The target was the phosphate ABC transporter substrate-binding protein of a Gammaproteobacteria bacterium, or possibly one domain of it.

Target sequence: MKNKIRHPPLLVVFLMALLSHAAPSYCDILIIINPNNPTTELTKEAVKNIFLGRLTRFPDSDLRVSPIEIKQDNPQKHRFYKIIANKSVNKINRYWARYLFTGKMSPPKKLLSNQEIIDEIMNNPSGVSYIDSKDVTSSVKVVLTLQEE

Starting minibinder sequence: DDDDEERFRRFREKLEQFMDIFREAYRFFLNNGGSDDDKEDLREMMREFEKFLRQFLRELLAQ

The predicted pose of the binder on its target:
């Protein structure tokens, strides 16, 4: 005896709606610097090269860059590297494993919380970091907004 | 001496940076089902560390 569901299209629609509702919600990623740093904006390419250790000075000044990021594995970090470099965090970790021992470049400084990142940016004129827009405060200067593509 | 202290300080700094990178890569590997590409990435990281360790030991023992 076959059991027929009278509304198989409704079940498919319901399942598709659940998958759409479960789609991850994304916040913008903000690139933040010290308010006393004279830089007003950074390009996506400059930010990529800063965080890959390829660009060592801010484009409009002679200030050295000091890149800083969250230590923990979290969605903010994964979104950042996908947007800026089209790379997974694993590919970024492989990049740094290769170059760490050459002595020429260093990975971003790791901090344990977004509050520590904000504090470091406030106290370091050379500091640059990325942070989820929901976690930013007015104490730091935003020089680029990265939107999900 | 001062050269030895600086050499150990640099080694410790690089070791800490590597351990952070490797731990993150290993956690990702465990959480995502462990692809063959991810395994090879971990092996490559360990090969670079082994080269670094061997070079450090050579310099230490050559004194």
């Amino acid at each position: 005896m076959k059991n027929k569901i009278r509304h198989p299209p409704l079940l498919v629609v319901f399942l598709m709606a659940l998958l759409s509702h479960a789609a991850p919600s994304y916040c913008d990623i903000l690139i933040i610097i010290n308010p006393n740093n004279p830089t007003t904006e950074l390009t996506k390419e400059a930010v990529k090269n800063i965080f890959l250790g390829r660009l060592t000075r801010f484009p409009d000044s002679d200030l050295r860059v000091s890149p800083i990021e969250i230590k923990q594995d979290n969605p903010q970090k994964h979104r950042f590297y996908k947007i800026i470099a089209n790379k997974s965090v694993n590919k970024i970790n492989r990049y740094w494993a290769r170059y760490l021992f050459t002595g020429k470049m260093s990975p971003p400084k790791k901090l344990l919380s977004n509050q520590e990142i904000i504090d470091e940016i406030m106290n370091n004129p050379s500091g640059v970091s990325y942070i989820d827009s929901k976690d930013v405060t007015s104490s730091v200067k935003v020089v680029l907004t990265l939107q999900e593509e | 001496d001062d050269d030895d202290e600086e050499r150990f300080r640099r080694f410790r700094e690089k070791l800490e940076q590597f351990m952070d990178i490797f731990r993150e890569a290993y956690r990702f590997f465990l959480n995502n089902g462990g692809s063959d590409d991810d395994k090879e990435d971990l092996r490559e990281m360990m090969r670079e560390f082994e080269k670094f360790l061997r070079q450090f030991l050579r310099e230490l023992l050559a004194q």

All structures and outcomes described here were predicted by computation, and none was measured.

Trial 1 introduced F18V, E24F and A25N into the binder's first helix and was predicted to diminish binding. Neither this variant nor the starting design could be placed reliably on the target, so contacts offered no explanation. The starting design remained the baseline, the best design so far.

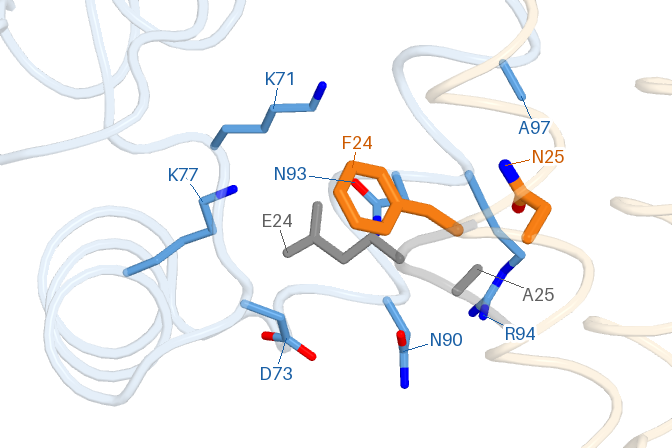
E24F and A25N near target K77, N90 and N93, with old side chains gray, new ones orange and target residues blue. Here and below, any dashes link polar atoms that lie close in one sampled model; the text goes by what most predictions agree on, which may be fewer bonds.

Trial 2, with Q17N, F18M and E24D, gave a poorer predicted binder. These first-helix substitutions shortened two polar side chains and removed an aromatic ring, but the binding mode stayed uncertain and the cause unknown.

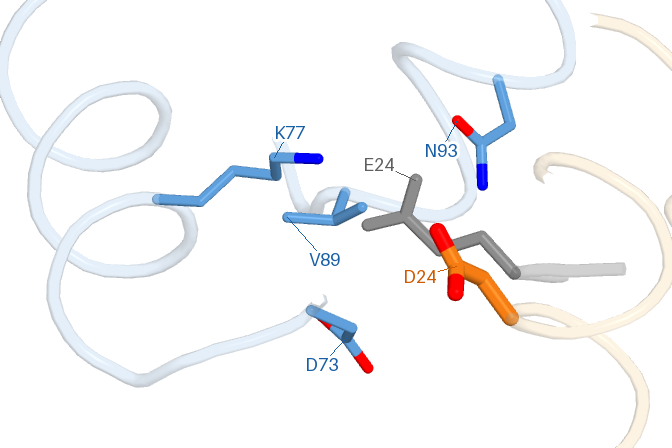
E24D with target D73, K77, V89 and N93.

Trial 3 combined D1S, D20E and F52H and was about level with the baseline by the score. A defined pose did emerge: H52, on the second helix, rested against target F101, while E20 grazed target K71 and the terminal S1 made no lasting contact. The substitutions were not kept.

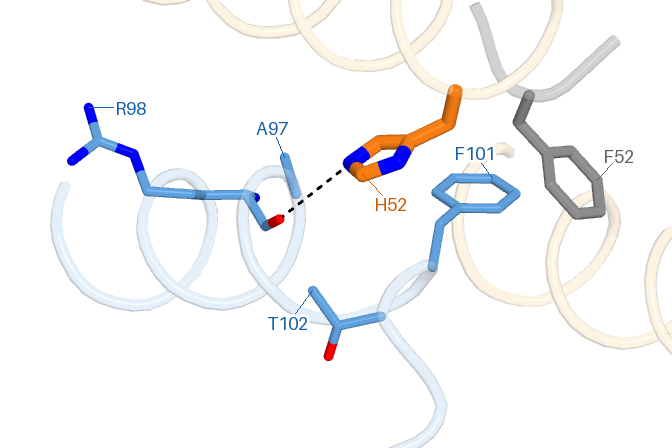
F52H with target A97, R98, F101 and T102.

In trial 4, F28N alone was favored by the calculation. Where the phenylalanine design had lacked a reliable pose, N28 on the first helix lay against target N90 and hydrogen-bonded to it. An amide can both donate and accept hydrogen bonds, which probably suited this polar partner better than a phenyl ring. F28N entered the baseline.

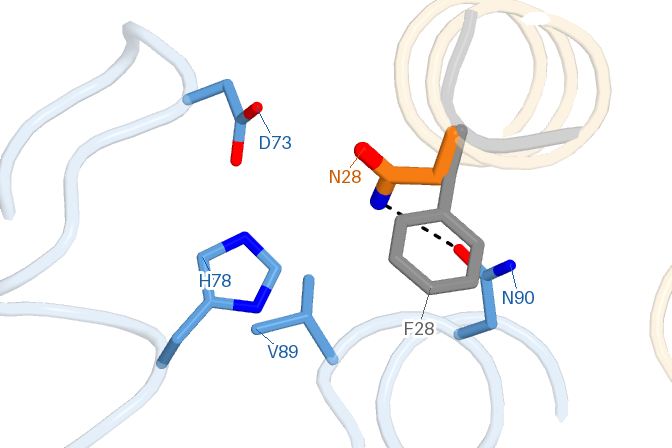
F28N with target D73, H78, V89 and N90.

D20Q, in trial 5, was predicted to diminish binding. On the first helix, D20 had formed a salt bridge with target K71, whereas the neutral glutamine only brushed target K71 and K110. Losing a negative charge beside these lysines was the likely cost, and the aspartate stayed.

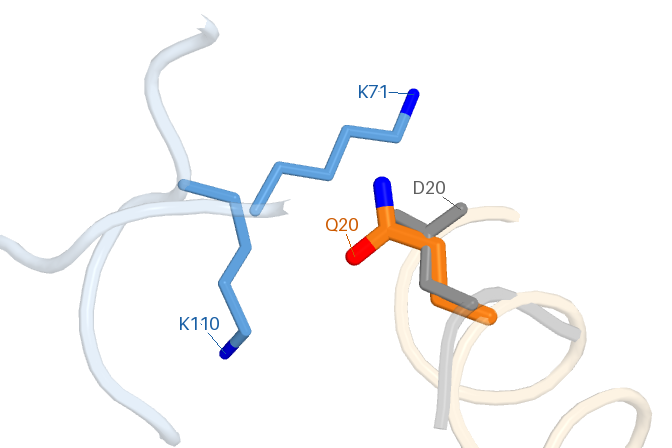
D20Q with target K71 and K110.

Trial 6 made Q17L, F49W and F52L, and the result was inferior by the score. Binder Q17 had leaned on target L100, and both second-helix phenylalanines on target F101. Afterward the pose became uncertain. All the new side chains were hydrophobic, which suggested that this patch required a suitable shape as well, though no single substitution could be blamed.

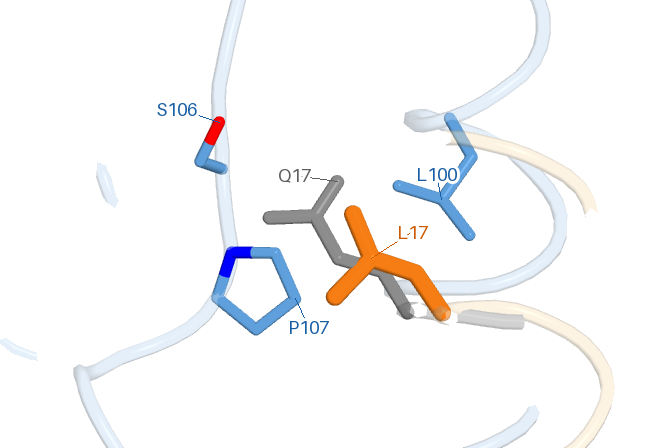
Q17L with target L100, S106 and P107.

The calculation strongly disfavored trial 7, which comprised F18A, N31R and E44D. Binder F18 had contacted target F101 and binder E44 had lain against target R94, while N31 had no stable partner. The variant could not be placed reliably. Removing the ring may have left a hollow beside F101, although the other substitutions could also have contributed.

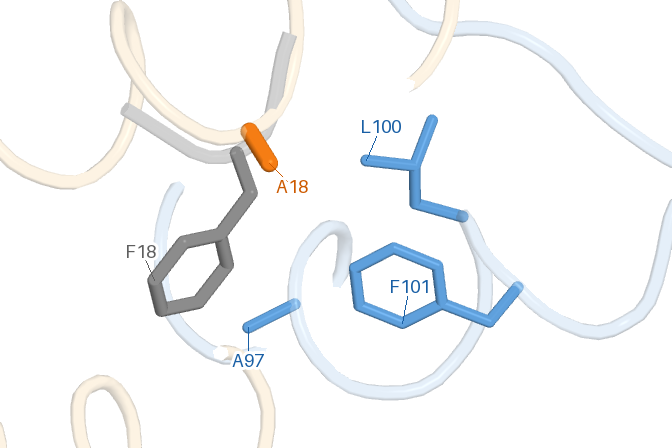
F18A with target A97, L100 and F101.

Trial 8 made F52H alone and was predicted to boost binding greatly. Histidine met target F101 just as phenylalanine had, but the surroundings shifted. Binder F11 reached target F101, F18 reached target A97, and the backbone of A25 hydrogen-bonded to target N90, while binder K14 lost its hydrogen bond to the target's L100 backbone.

The smaller, more polar ring may have let the helices settle more closely. F52H joined F28N in the baseline. It had brought no net gain in trial 3, where it had different companions and F28N was absent.

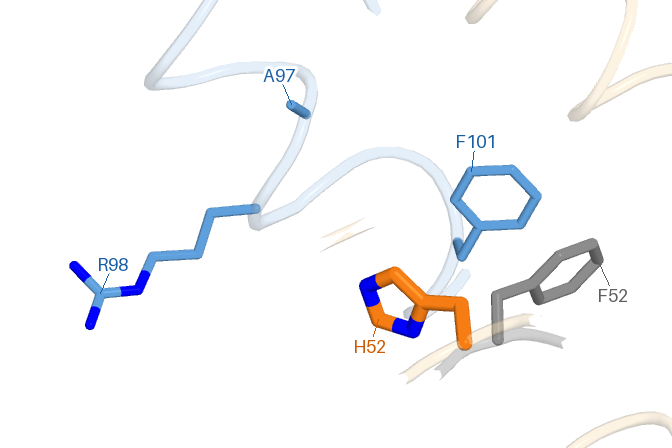
F52H with target A97, R98 and F101.

Trial 9 brought D37Q, E48W and H52W to the second helix and produced a much poorer predicted binder. Residue 37 traded its salt bridge with target K91 for a glancing contact with target R94. The tryptophans kept their predecessors' partners, target A97 and R98 for position 48 and F101 for position 52.

Elsewhere, binder K14 regained its hydrogen bond and Q17 reached target P107, but F11 left target F101, F18 left A97, and E24 lost a hydrogen bond to target N93. The bulky rings may have displaced the first helix.

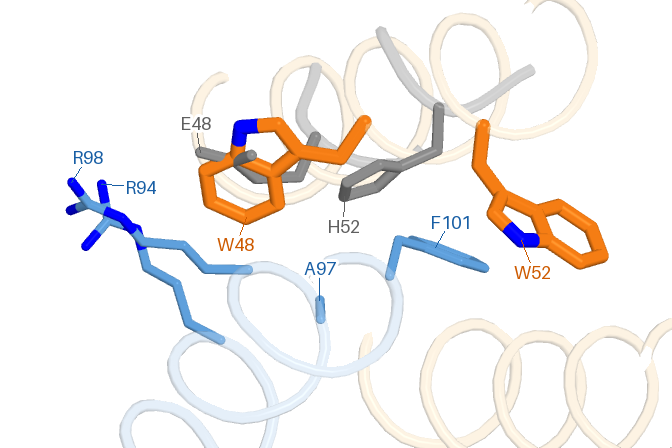
E48W and H52W with target R94, A97, R98 and F101.

With F11M, E24R and D37E, trial 10 was far inferior by the score. Binder F11 had touched target F101, and D37 had paired with target K91. On the first helix, E24 had formed a salt bridge with target K77, a hydrogen bond with N93 and a contact with V89, despite lying near the like-charged D73. The variant had no dependable pose. Placing a positive charge beside K77 was a plausible cause, but it was not tested alone.

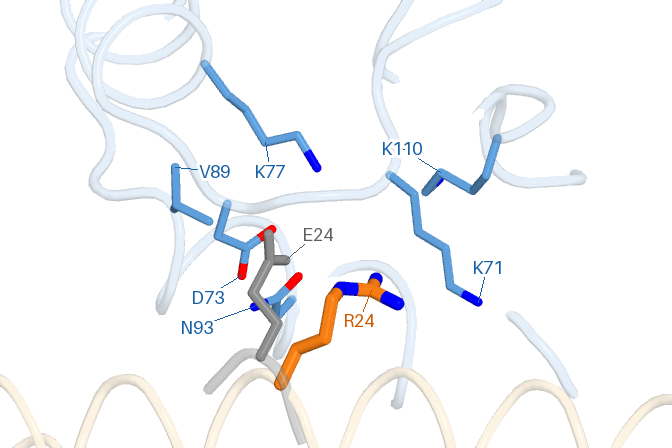
E24R with target D73, K77, V89 and N93.

Trial 11, consisting of N28H, E48I and F49L, was predicted to diminish binding sharply. H28 preserved the hydrogen bond to target N90 and I48 still met target A97 and R98, but L49 scarcely reached target F101. Binder I21, E24 and A25 also lost contacts with target A97, V89 and N90, respectively. The loss of the ring at 49 may have mattered, though the effects could not be separated.

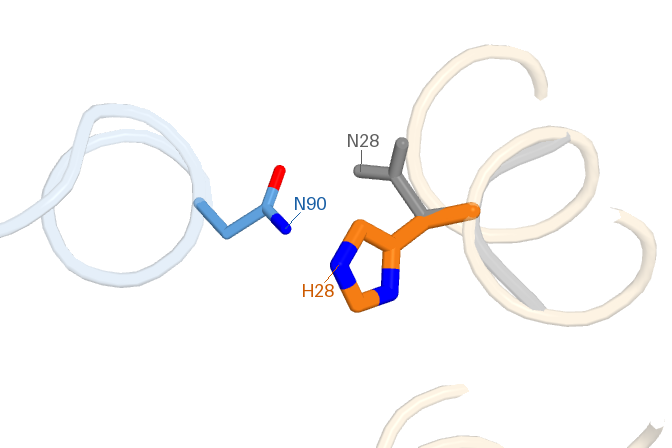
N28H with target N90, the old binder laid onto the new pose.

D41M, the sole substitution in trial 12, was strongly disfavored by the calculation. From the second helix, D41 had formed salt bridges with target K91 and R94. Methionine still touched target N90 and R94 but could not pair with a charge, and binder D37 lost its own bridge to K91. The binder's M45 also left R94, and its A25 backbone lost the bond to N90.

New salt bridges from binder E44 to target R94 and R98, and a contact from Q17 to target P107, did not compensate. The carboxylate at 41 appeared to organize this basic patch, and it was retained.

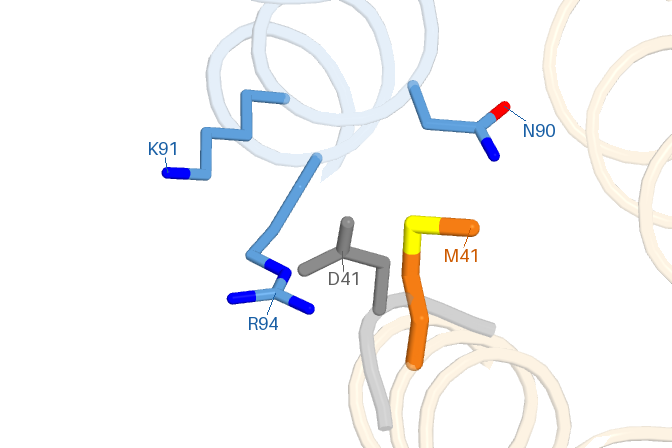
D41M with target N90, K91 and R94.

Trial 13 made E24P and yielded a far poorer predicted binder. The glutamate's links to target K77, V89 and N93 gave way to an uncertain pose. Proline lacks both the charge and the backbone NH needed within a helix, so lost contacts and helix distortion could each have contributed.

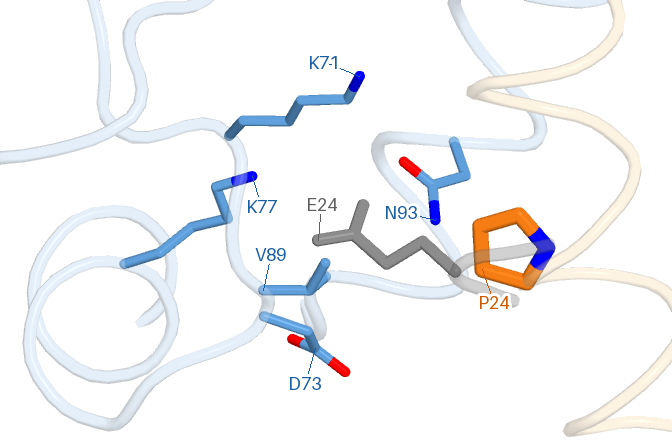
E24P with target D73, K77, V89 and N93.

In trial 14, N28A, F29N and D37E together were markedly inferior by the score. E37 maintained the salt bridge to target K91, but A28 could not reproduce the side-chain hydrogen bond to target N90, and residue 29 lost its slight contact there. Binder I21 also withdrew from target W96 and A97, and the A25 backbone bond to N90 disappeared. This pattern was consistent with position 28 helping to anchor the first helix.

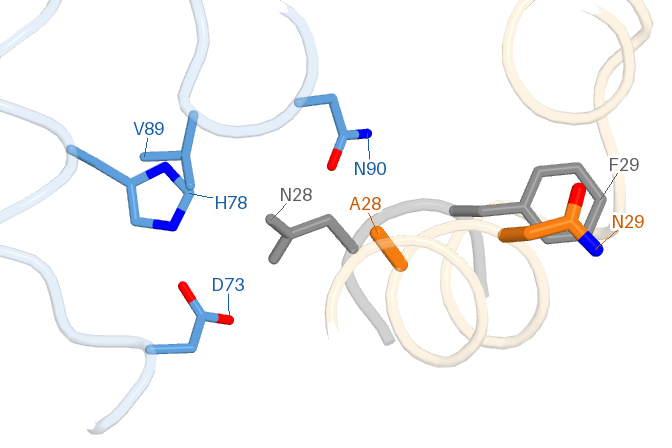
N28A and F29N with target D73, H78, V89 and N90.

Trial 15 placed E6R, I21M and A25N in the first helix and was predicted to boost binding. Alanine 25 had bonded to target N90 only through its own backbone. Asparagine lay against target N90 and N93, hydrogen-bonding to N93 and to the N90 backbone. M21 kept isoleucine's contacts with target N93 and W96 but not A97, and residue 6 had no steady partner before or after.

The richer polar network was a plausible source of the gain, although A25N was never isolated and had been part of the disfavored set in trial 1. All three substitutions entered the baseline.

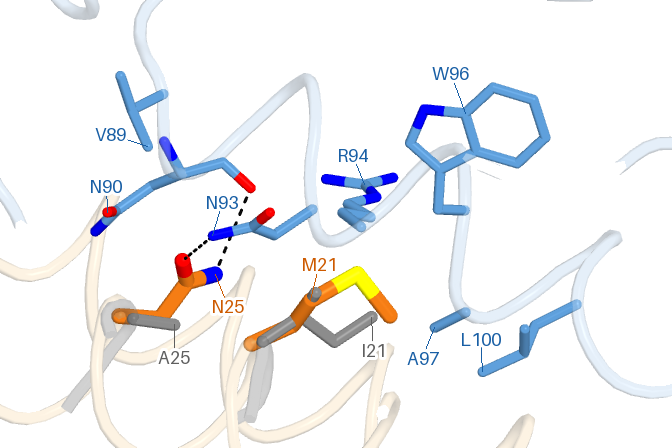
I21M and A25N with target N90, N93, W96 and A97.

Trial 16, with Q17M, D37S and E48Q, left predicted binding about unchanged. M17 added target P107 to the existing contact with L100, S37 replaced the salt bridge to target K91 with a hydrogen bond, and Q48 stayed against target A97 and R98. The charges at 37 and 48 thus seemed dispensable in this combination. The baseline stood.

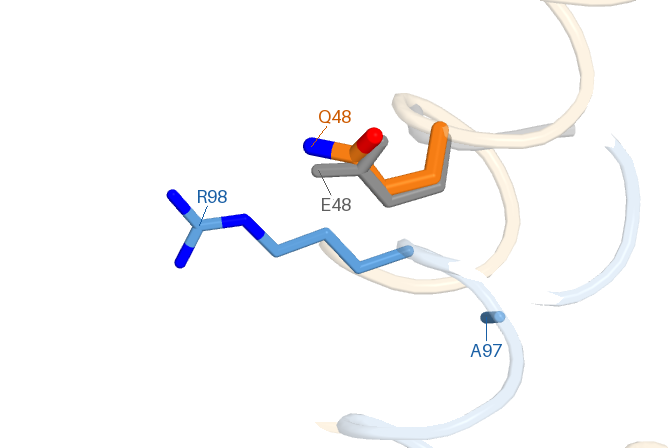
E48Q with target A97 and R98.

The best design overall came from trial 15 and carried E6R, I21M, A25N, F28N and F52H. It was a far better predicted binder than the start, with a confidently modelled interface in which binder H52 also hydrogen-bonded to the target's R98 backbone, and binder K14 to the L100 backbone.

Final sequence: DDDDERRFRRFREKLEQFMDMFRENYRNFLNNGGSDDDKEDLREMMREFEKHLRQFLRELLAQ

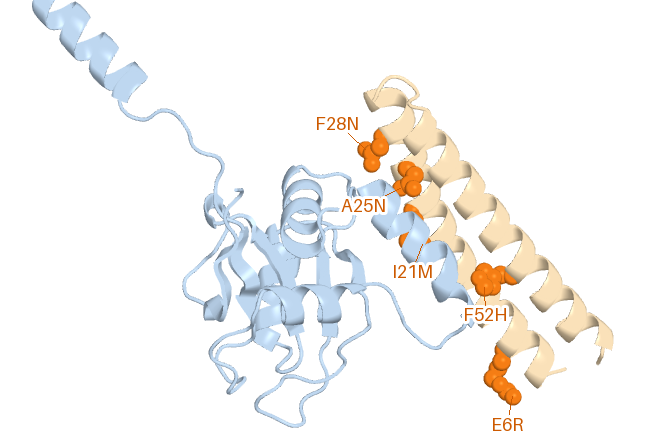
The final complex, target pale blue and binder pale orange, with side chains that differ from the start as orange spheres.

The predictions favored a binder that surrounded target F101 with phenylalanines at 11, 18 and 49 and a compact histidine at 52, while methionines at 21 and 45 covered the neighboring surface around W96 and A97. Beside target N90 and N93, they favored asparagines at binder positions 25 and 28. They also favored acidic side chains at 20, facing target K71; at 24, facing K77; and at 41, facing K91 and R94. Single substitutions gave the firmest support for D20, N28, D41 and H52, while positions 17, 37 and 48 tolerated a joint change.

The calculation disfavored removing the charge at 20 or 41 and putting proline at 24. On the weaker evidence of combined substitutions, it also argued against a positive charge at 24, tryptophans at 48 and 52, and replacing the phenylalanines at 11, 18 and 49.